# Fitting a minibinder to the loop and helix of an archaeal elongation factor

A leucine in a cysteine-bearing loop is the landmark of this site, lying beside a helix that presents tyrosines, valines and aspartates. The target is a transcription elongation factor, or possibly one domain of it, from an unclassified Candidatus Bathyarchaeota organism.

Target: MGRRRKKEEKIIRKTLPELFLCPNCAKNSIKVTIDPKNNLAGIRCSACHLHGRITIEPNTAPVDAYSIFVDKYYEEEATHKVG

Starting 94-residue binder: GNEEEEIRRNRAARERARRLARARRRFEIFRRMIPHFSKEQIENALQIFDYYQDQYREYEEDEVYQFYYQFYDQGKREAKRRLEEIEEEERRRR

Predicted complex (target, then binder):
Amino acid sequence: MGRRRKKEEKIIRKTLPELFLCPNCAKNSIKVTIDPKNNLAGIRCSACHLHGRITIEPNTAPVDAYSIFVDKYYEEEATHKVG
Amino acid sequence: GNEEEEIRRNRAARERARRLARARRRFEIFRRMIPHFSKEQIENALQIFDYYQDQYREYEEDEVYQFYYQFYDQGKREAKRRLEEIEEEERRRR
């Protein structure tokens, strides 16, 4: 019987934070934390320690916050490549 | 009763729809990242995609698993194509 059987499926879908691919180190280590009360999302890589905060709308899903963060990451990388 | 079963079905359908939407967005974000990745970063991503496909195997009867499987498979093909482009560029520079 697999360790990720049907019983754990319900818990996993509801409670585990989703991890995302890091744009800096390409490891599956990005964690998104939503703070809907303050309209903020925190993004952090546990492997290379890349991090940031972004302003979000009240119903923003973690993946949408991650999308905004990745877009900003590449926009900032482009502007800083000159220096 | 039938009403309880219908409520449970509707809840499951909404949850599946949310999971599918999230999976689609993850794929679209990955596609935007591929042009920026180095050769090493692409290789890491391929290993991660294999890992996730393996993790979803237990949910084979789930419509979301079917989408994830196809999604990661397409992502691996796109990443491999980009890797080939990088290697071709390296050969031309030599």

All structures and outcomes here are computed predictions, and none is confirmed by experiment.

That leucine is target L21, and binder residues F30, M33 and F37 gather around it. The binder's first helix rests I29 against target Y66, S67 and V70, flanked by salt bridges from R25 to target D64 and from R32 to target D71. Its second helix follows the target loop from N24 to N28. Below, residues belong to the binder unless marked as the target's, and each step starts from the incumbent, the best design so far.

## 1. F37Y, Q41P, E58D

F37Y, Q41P and E58D are predicted to weaken binding. In the loop after helix 1, Y37 gains a hydrogen bond to the backbone of target C22 but leaves target L21. Proline, in helix 2, cannot reproduce the bond from Q41 to the backbone of target N24. Either loss may matter, while loop position 58 only grazes the target.

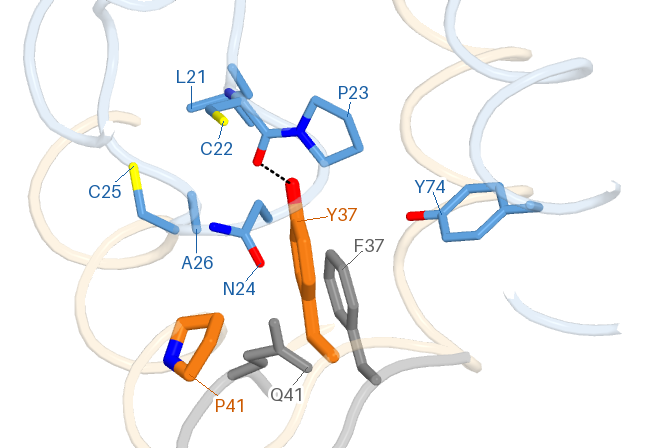
F37Y and Q41P beside target L21, C22 and N24, with old side chains gray, new ones orange and target residues blue. Each close-up shows one of several predicted models, with close polar atoms joined by dashes; a bond that most other predictions lack is treated as absent in the text.

## 2. R26M, R32A, Y59F

With R26M, R32A and Y59F, the modelled interaction gets weaker. Alanine removes the R32 salt bridge to target D71 and its hydrogen bond to target S67. M26 lies against target F20 and V63 but gives up the bond to the backbone of target L19. Loop position 59 is peripheral, so the lost polar contacts are the likelier cause.

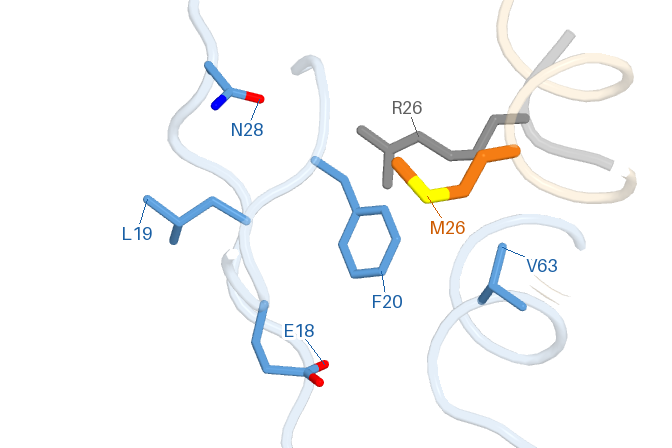
R26M near target L19, F20 and V63.

## 3. R19E, I29H, F37I

R19E, I29H and F37I are predicted to destabilize the complex severely. No reliable pose emerges, leaving only the old contacts to reason from. R19 has no steady partner, so suspicion falls on the polar ring introduced against target Y66 and V70, and on the aromatic ring removed from target L21.

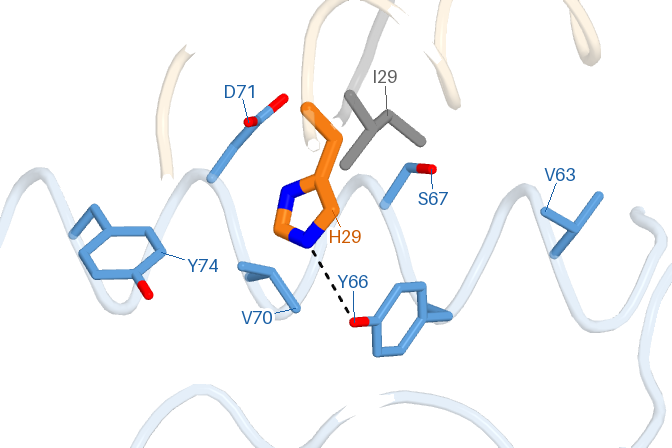
I29H with target Y66, S67 and V70.

## 4. I29V, M33R

After I29V and M33R, predicted affinity decreases sharply, and the binder's placement becomes uncertain. M33 normally nestles among target L21, P23 and Y74, a nonpolar setting that probably suits a charge poorly. Valine also trims the packing at 29, and the effects cannot be separated.

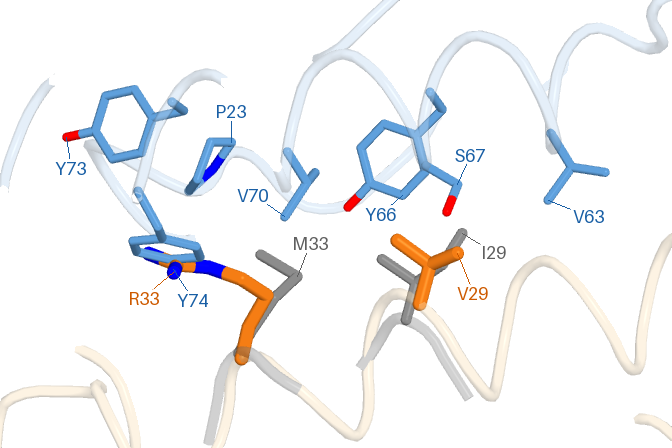
M33R and I29V laid onto the earlier design's pose, near target P23, V70 and Y74.

## 5. I29M, M33Y, Q41S

The combination of I29M, M33Y and Q41S is predicted to be very harmful, again without a trustworthy pose. A longer chain at 29 and a rigid ring at 33 may crowd the target helix, while serine may be too short to reach target N24.

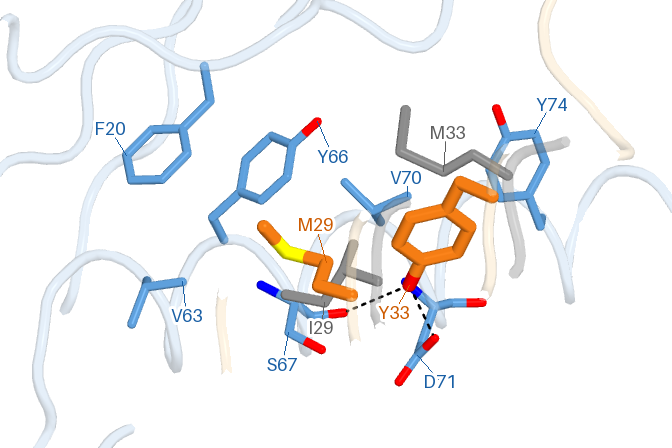
M33Y and I29M alongside target Y66, V70 and Y74.

## 6. F37W, E58Q

F37W and E58Q make the modelled interaction weaker. Phenylalanine sits against target L21 and A26, whereas tryptophan merely brushes its target neighbors. I48 and F49 pick up target L21 without making up the difference. Since position 58 hardly participates, the larger ring probably fits less well.

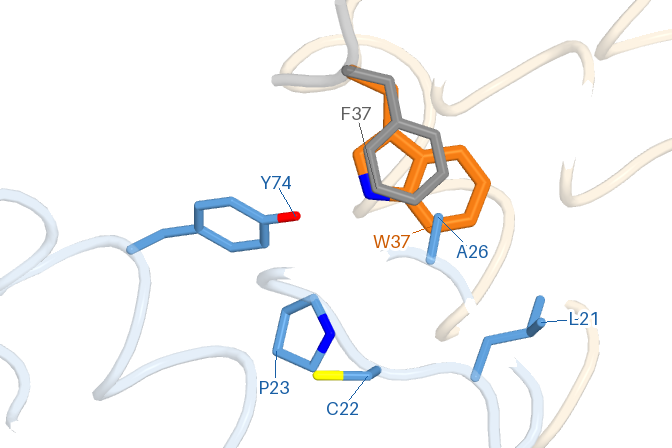
F37W beside target L21, P23 and A26.

## 7. R22M, R25N, M33H

R22M, R25N and M33H are predicted to weaken binding greatly, and the complex has no dependable arrangement. In the incumbent, both arginines touch target V63, and R25 pairs with target D64. Losing that charge pair could hurt, as could a polar histidine in the greasy seat of M33. The starting design remains the incumbent.

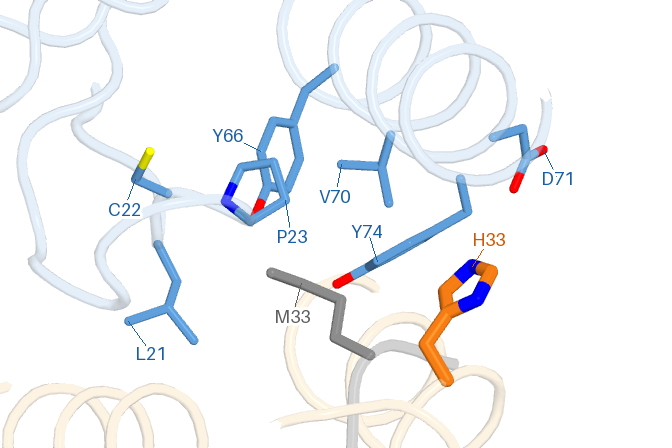
M33H laid onto the earlier design's pose, among target L21, P23 and Y74.

## 8. E4Y, R26N, I29T

With E4Y, R26N and I29T, predicted affinity increases, and all are carried forward. Threonine is branched like isoleucine and keeps the same packing partners, while adding a hydrogen bond to target S67. N26 preserves the bond to the backbone of target L19, a residue that F49, Y52 and Y72 now also contact. Y4 stays off the interface, so the gain probably comes from 26, 29 or both.

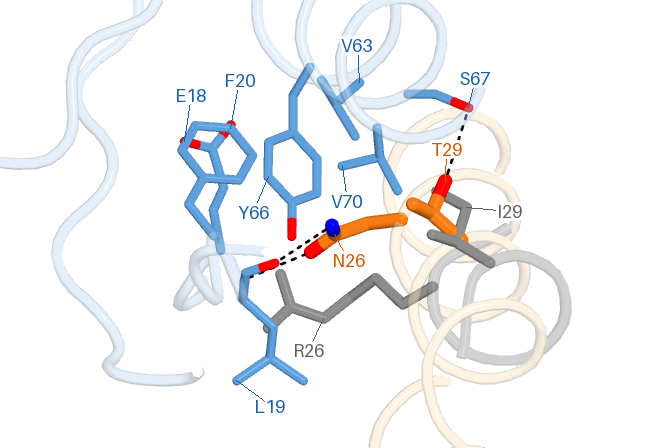
R26N and I29T with target L19, Y66, S67 and V70.

## 9. R25K, Q55Y

R25K and Q55Y are predicted to be harmless but no real help, so the incumbent stands. Lysine maintains the salt bridge to target D64, suggesting that either positive side chain can serve. Y55, on helix 2, reaches target K14 and L16, but Y52 and Y56 let go of target P17, which may cancel the benefit.

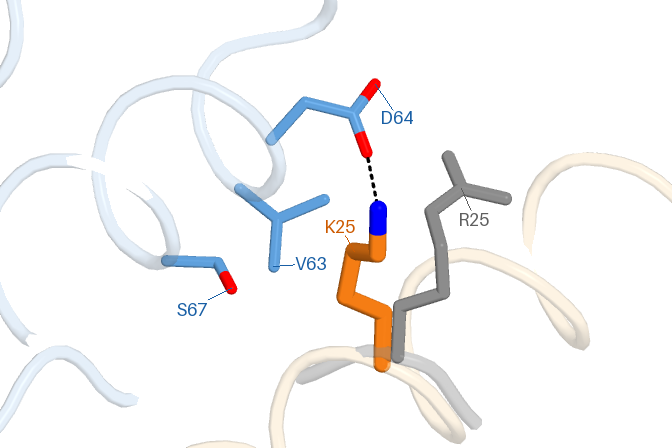
R25K near target V63, D64 and S67.

## 10. F37K, N44I, E61K

F37K, N44I and E61K leave the modelled interaction much weaker. K37 bonds to the backbone of target P23 but does not replace the ring's packing, and neither I44 nor K61 finds a steady partner. The binder shifts, breaking the salt bridge from R25 to target D64. A plausible reading is that F37 helps hold helix 1 in register.

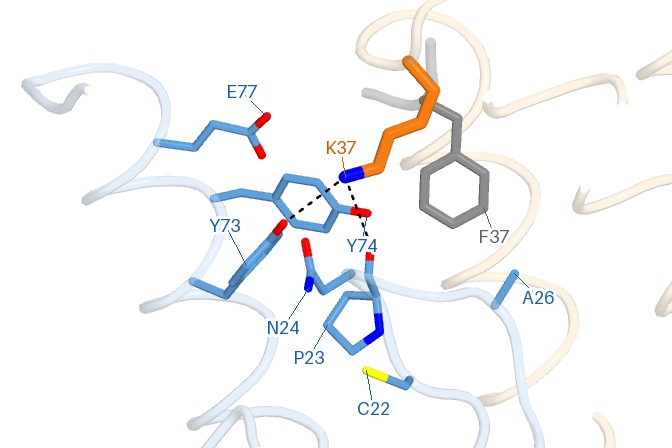
F37K beside target P23, A26 and Y74.

## 11. R25Y, H36V, E61N

R25Y, H36V and E61N are predicted to be strongly destabilizing, with no credible pose to inspect. Tyrosine cannot supply a charge for target D64, and valine probably covers target Y74 less well than the H36 ring does. Loop position 61, lacking steady contact, is a less likely culprit.

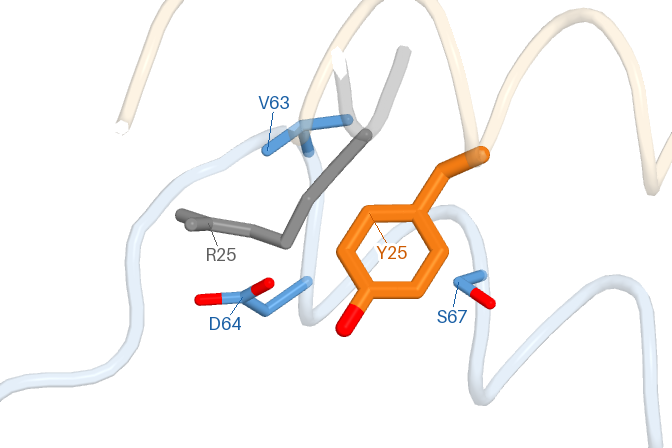
R25Y with target V63, D64 and S67.

## 12. A13G, A21Y, I48V

A13G, A21Y and I48V are predicted to strengthen binding, giving a new incumbent. On helix 1, Y21 spans a gap that alanine cannot, touching target V63 and hydrogen bonding to target D64. On helix 2, V48 settles against target L21 and N28, which I48 only skims in the previous incumbent. G13 has no lasting contact. Either interface replacement could be responsible, and the gain comes even though N26 loses its bond to target L19.

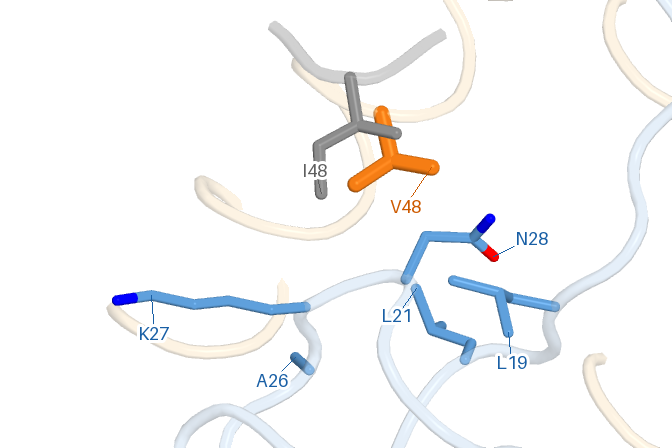
I48V near target L19, L21 and N28.

## 13. R19F, Y59W, Y72F

Following R19F, Y59W and Y72F, predicted affinity decreases. F19 loosens the contact arginine now has with target L16, position 59 moves from target I12 to I11, and F72 on helix 3 engages target L19. Meanwhile R22 loses its hold on target P17 and F20. These scattered exchanges point to no single cause.

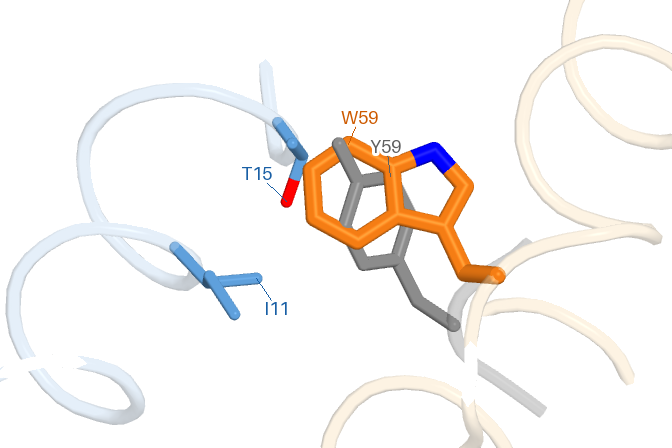
Y59W near target I11 and T15, with the old binder laid onto the new pose.

## 14. F30H, Y68V

F30H and Y68V are predicted to stabilize the complex, and both join the incumbent. Histidine keeps a flat ring against target L21 while adding packing and a hydrogen bond with target Y66. F37 also gains contact with target P23. Position 68, on helix 3, only gives up a glancing touch, so H30 is the likelier contributor, though it is not tested alone.

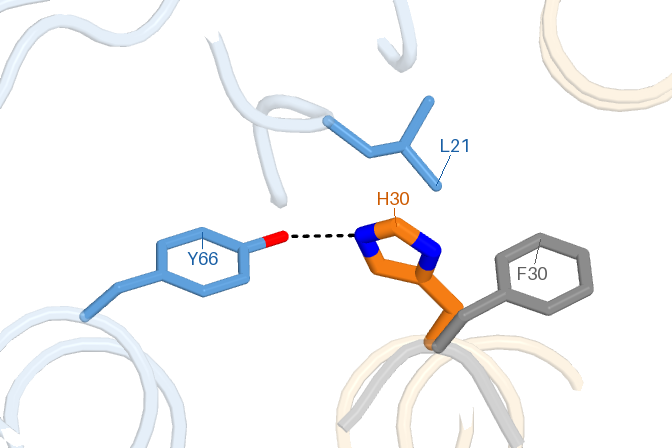
F30H with target L21 and Y66.

## 15. Y52I, Y65F

Y52I and Y65F leave predicted affinity essentially unchanged and are not kept. Position 52, on helix 2, trades a hydrogen bond with target N28 for nonpolar contact with target L19, while 65 stays out of the interface. N26 and H30 gain bonds to the target backbone as Y21 loses target D64, apparently an even exchange.

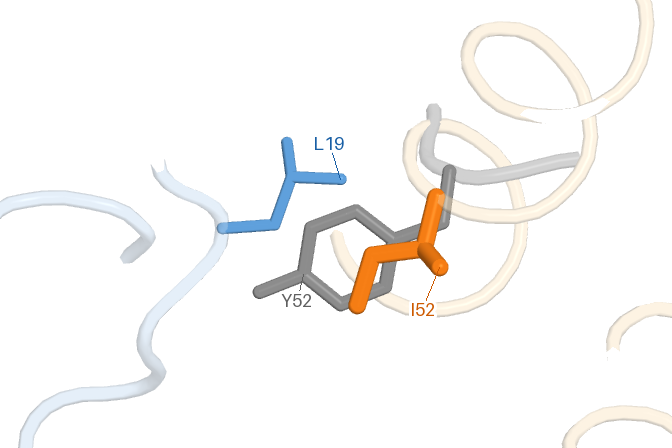
Y52I beside target L19, with the old binder laid onto the new pose.

## 16. Y21R, T29F, V48M

With Y21R, T29F and V48M, the modelled interaction gets far weaker. Despite its charge, R21 fails to take over the tyrosine's contact with target D64. F29 spreads over the target helix but sacrifices the hydrogen bond to target S67, and H30 no longer rests on target Y66, perhaps displaced by the added bulk. M48 keeps the partners of valine, making 21 and 29 the stronger suspects.

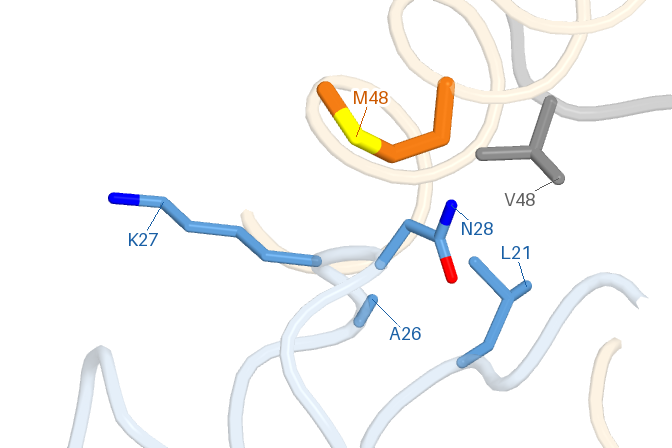
V48M alongside target L21, K27 and N28.

## What this target wants from a binder

The best design is the incumbent from step 14, predicted to bind far more strongly than the start. It carries E4Y, A13G, A21Y, R26N, I29T, F30H, I48V and Y68V, although the replacements at 4, 13 and 68 lack steady target contacts and may be passengers.

Final binder: GNEYEEIRRNRAGRERARRLYRARRNFETHRRMIPHFSKEQIENALQVFDYYQDQYREYEEDEVYQFVYQFYDQGKREAKRRLEEIEEEERRRR

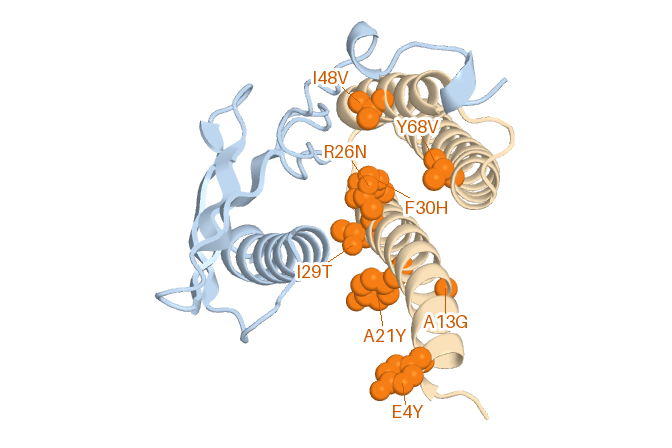
The final complex, with the target pale blue, the binder pale orange and side chains that differ from the start as orange spheres.

The predictions favor a closely fitted nonpolar cover for target L21 and its surroundings, made of M33, F37, V48 and F49. Along the target helix, they favor side chains that both pack and hydrogen bond: a compact threonine at 29 for target S67, histidine at 30 for target Y66 and tyrosine at 21 for target D64. Positive charges at 25 and 32 match target D64 and D71, and H36 covers target Y74. Q41 and N44 offer amides to the target loop's backbone, while position 52 appears more tolerant.

Because replacements always come in groups, individual preferences remain inferences. With that caution, the predictions argue against rings at 29, charged or aromatic residues at 33, exchanging the phenylalanine at 37, and removing either positive charge that faces the target's aspartates.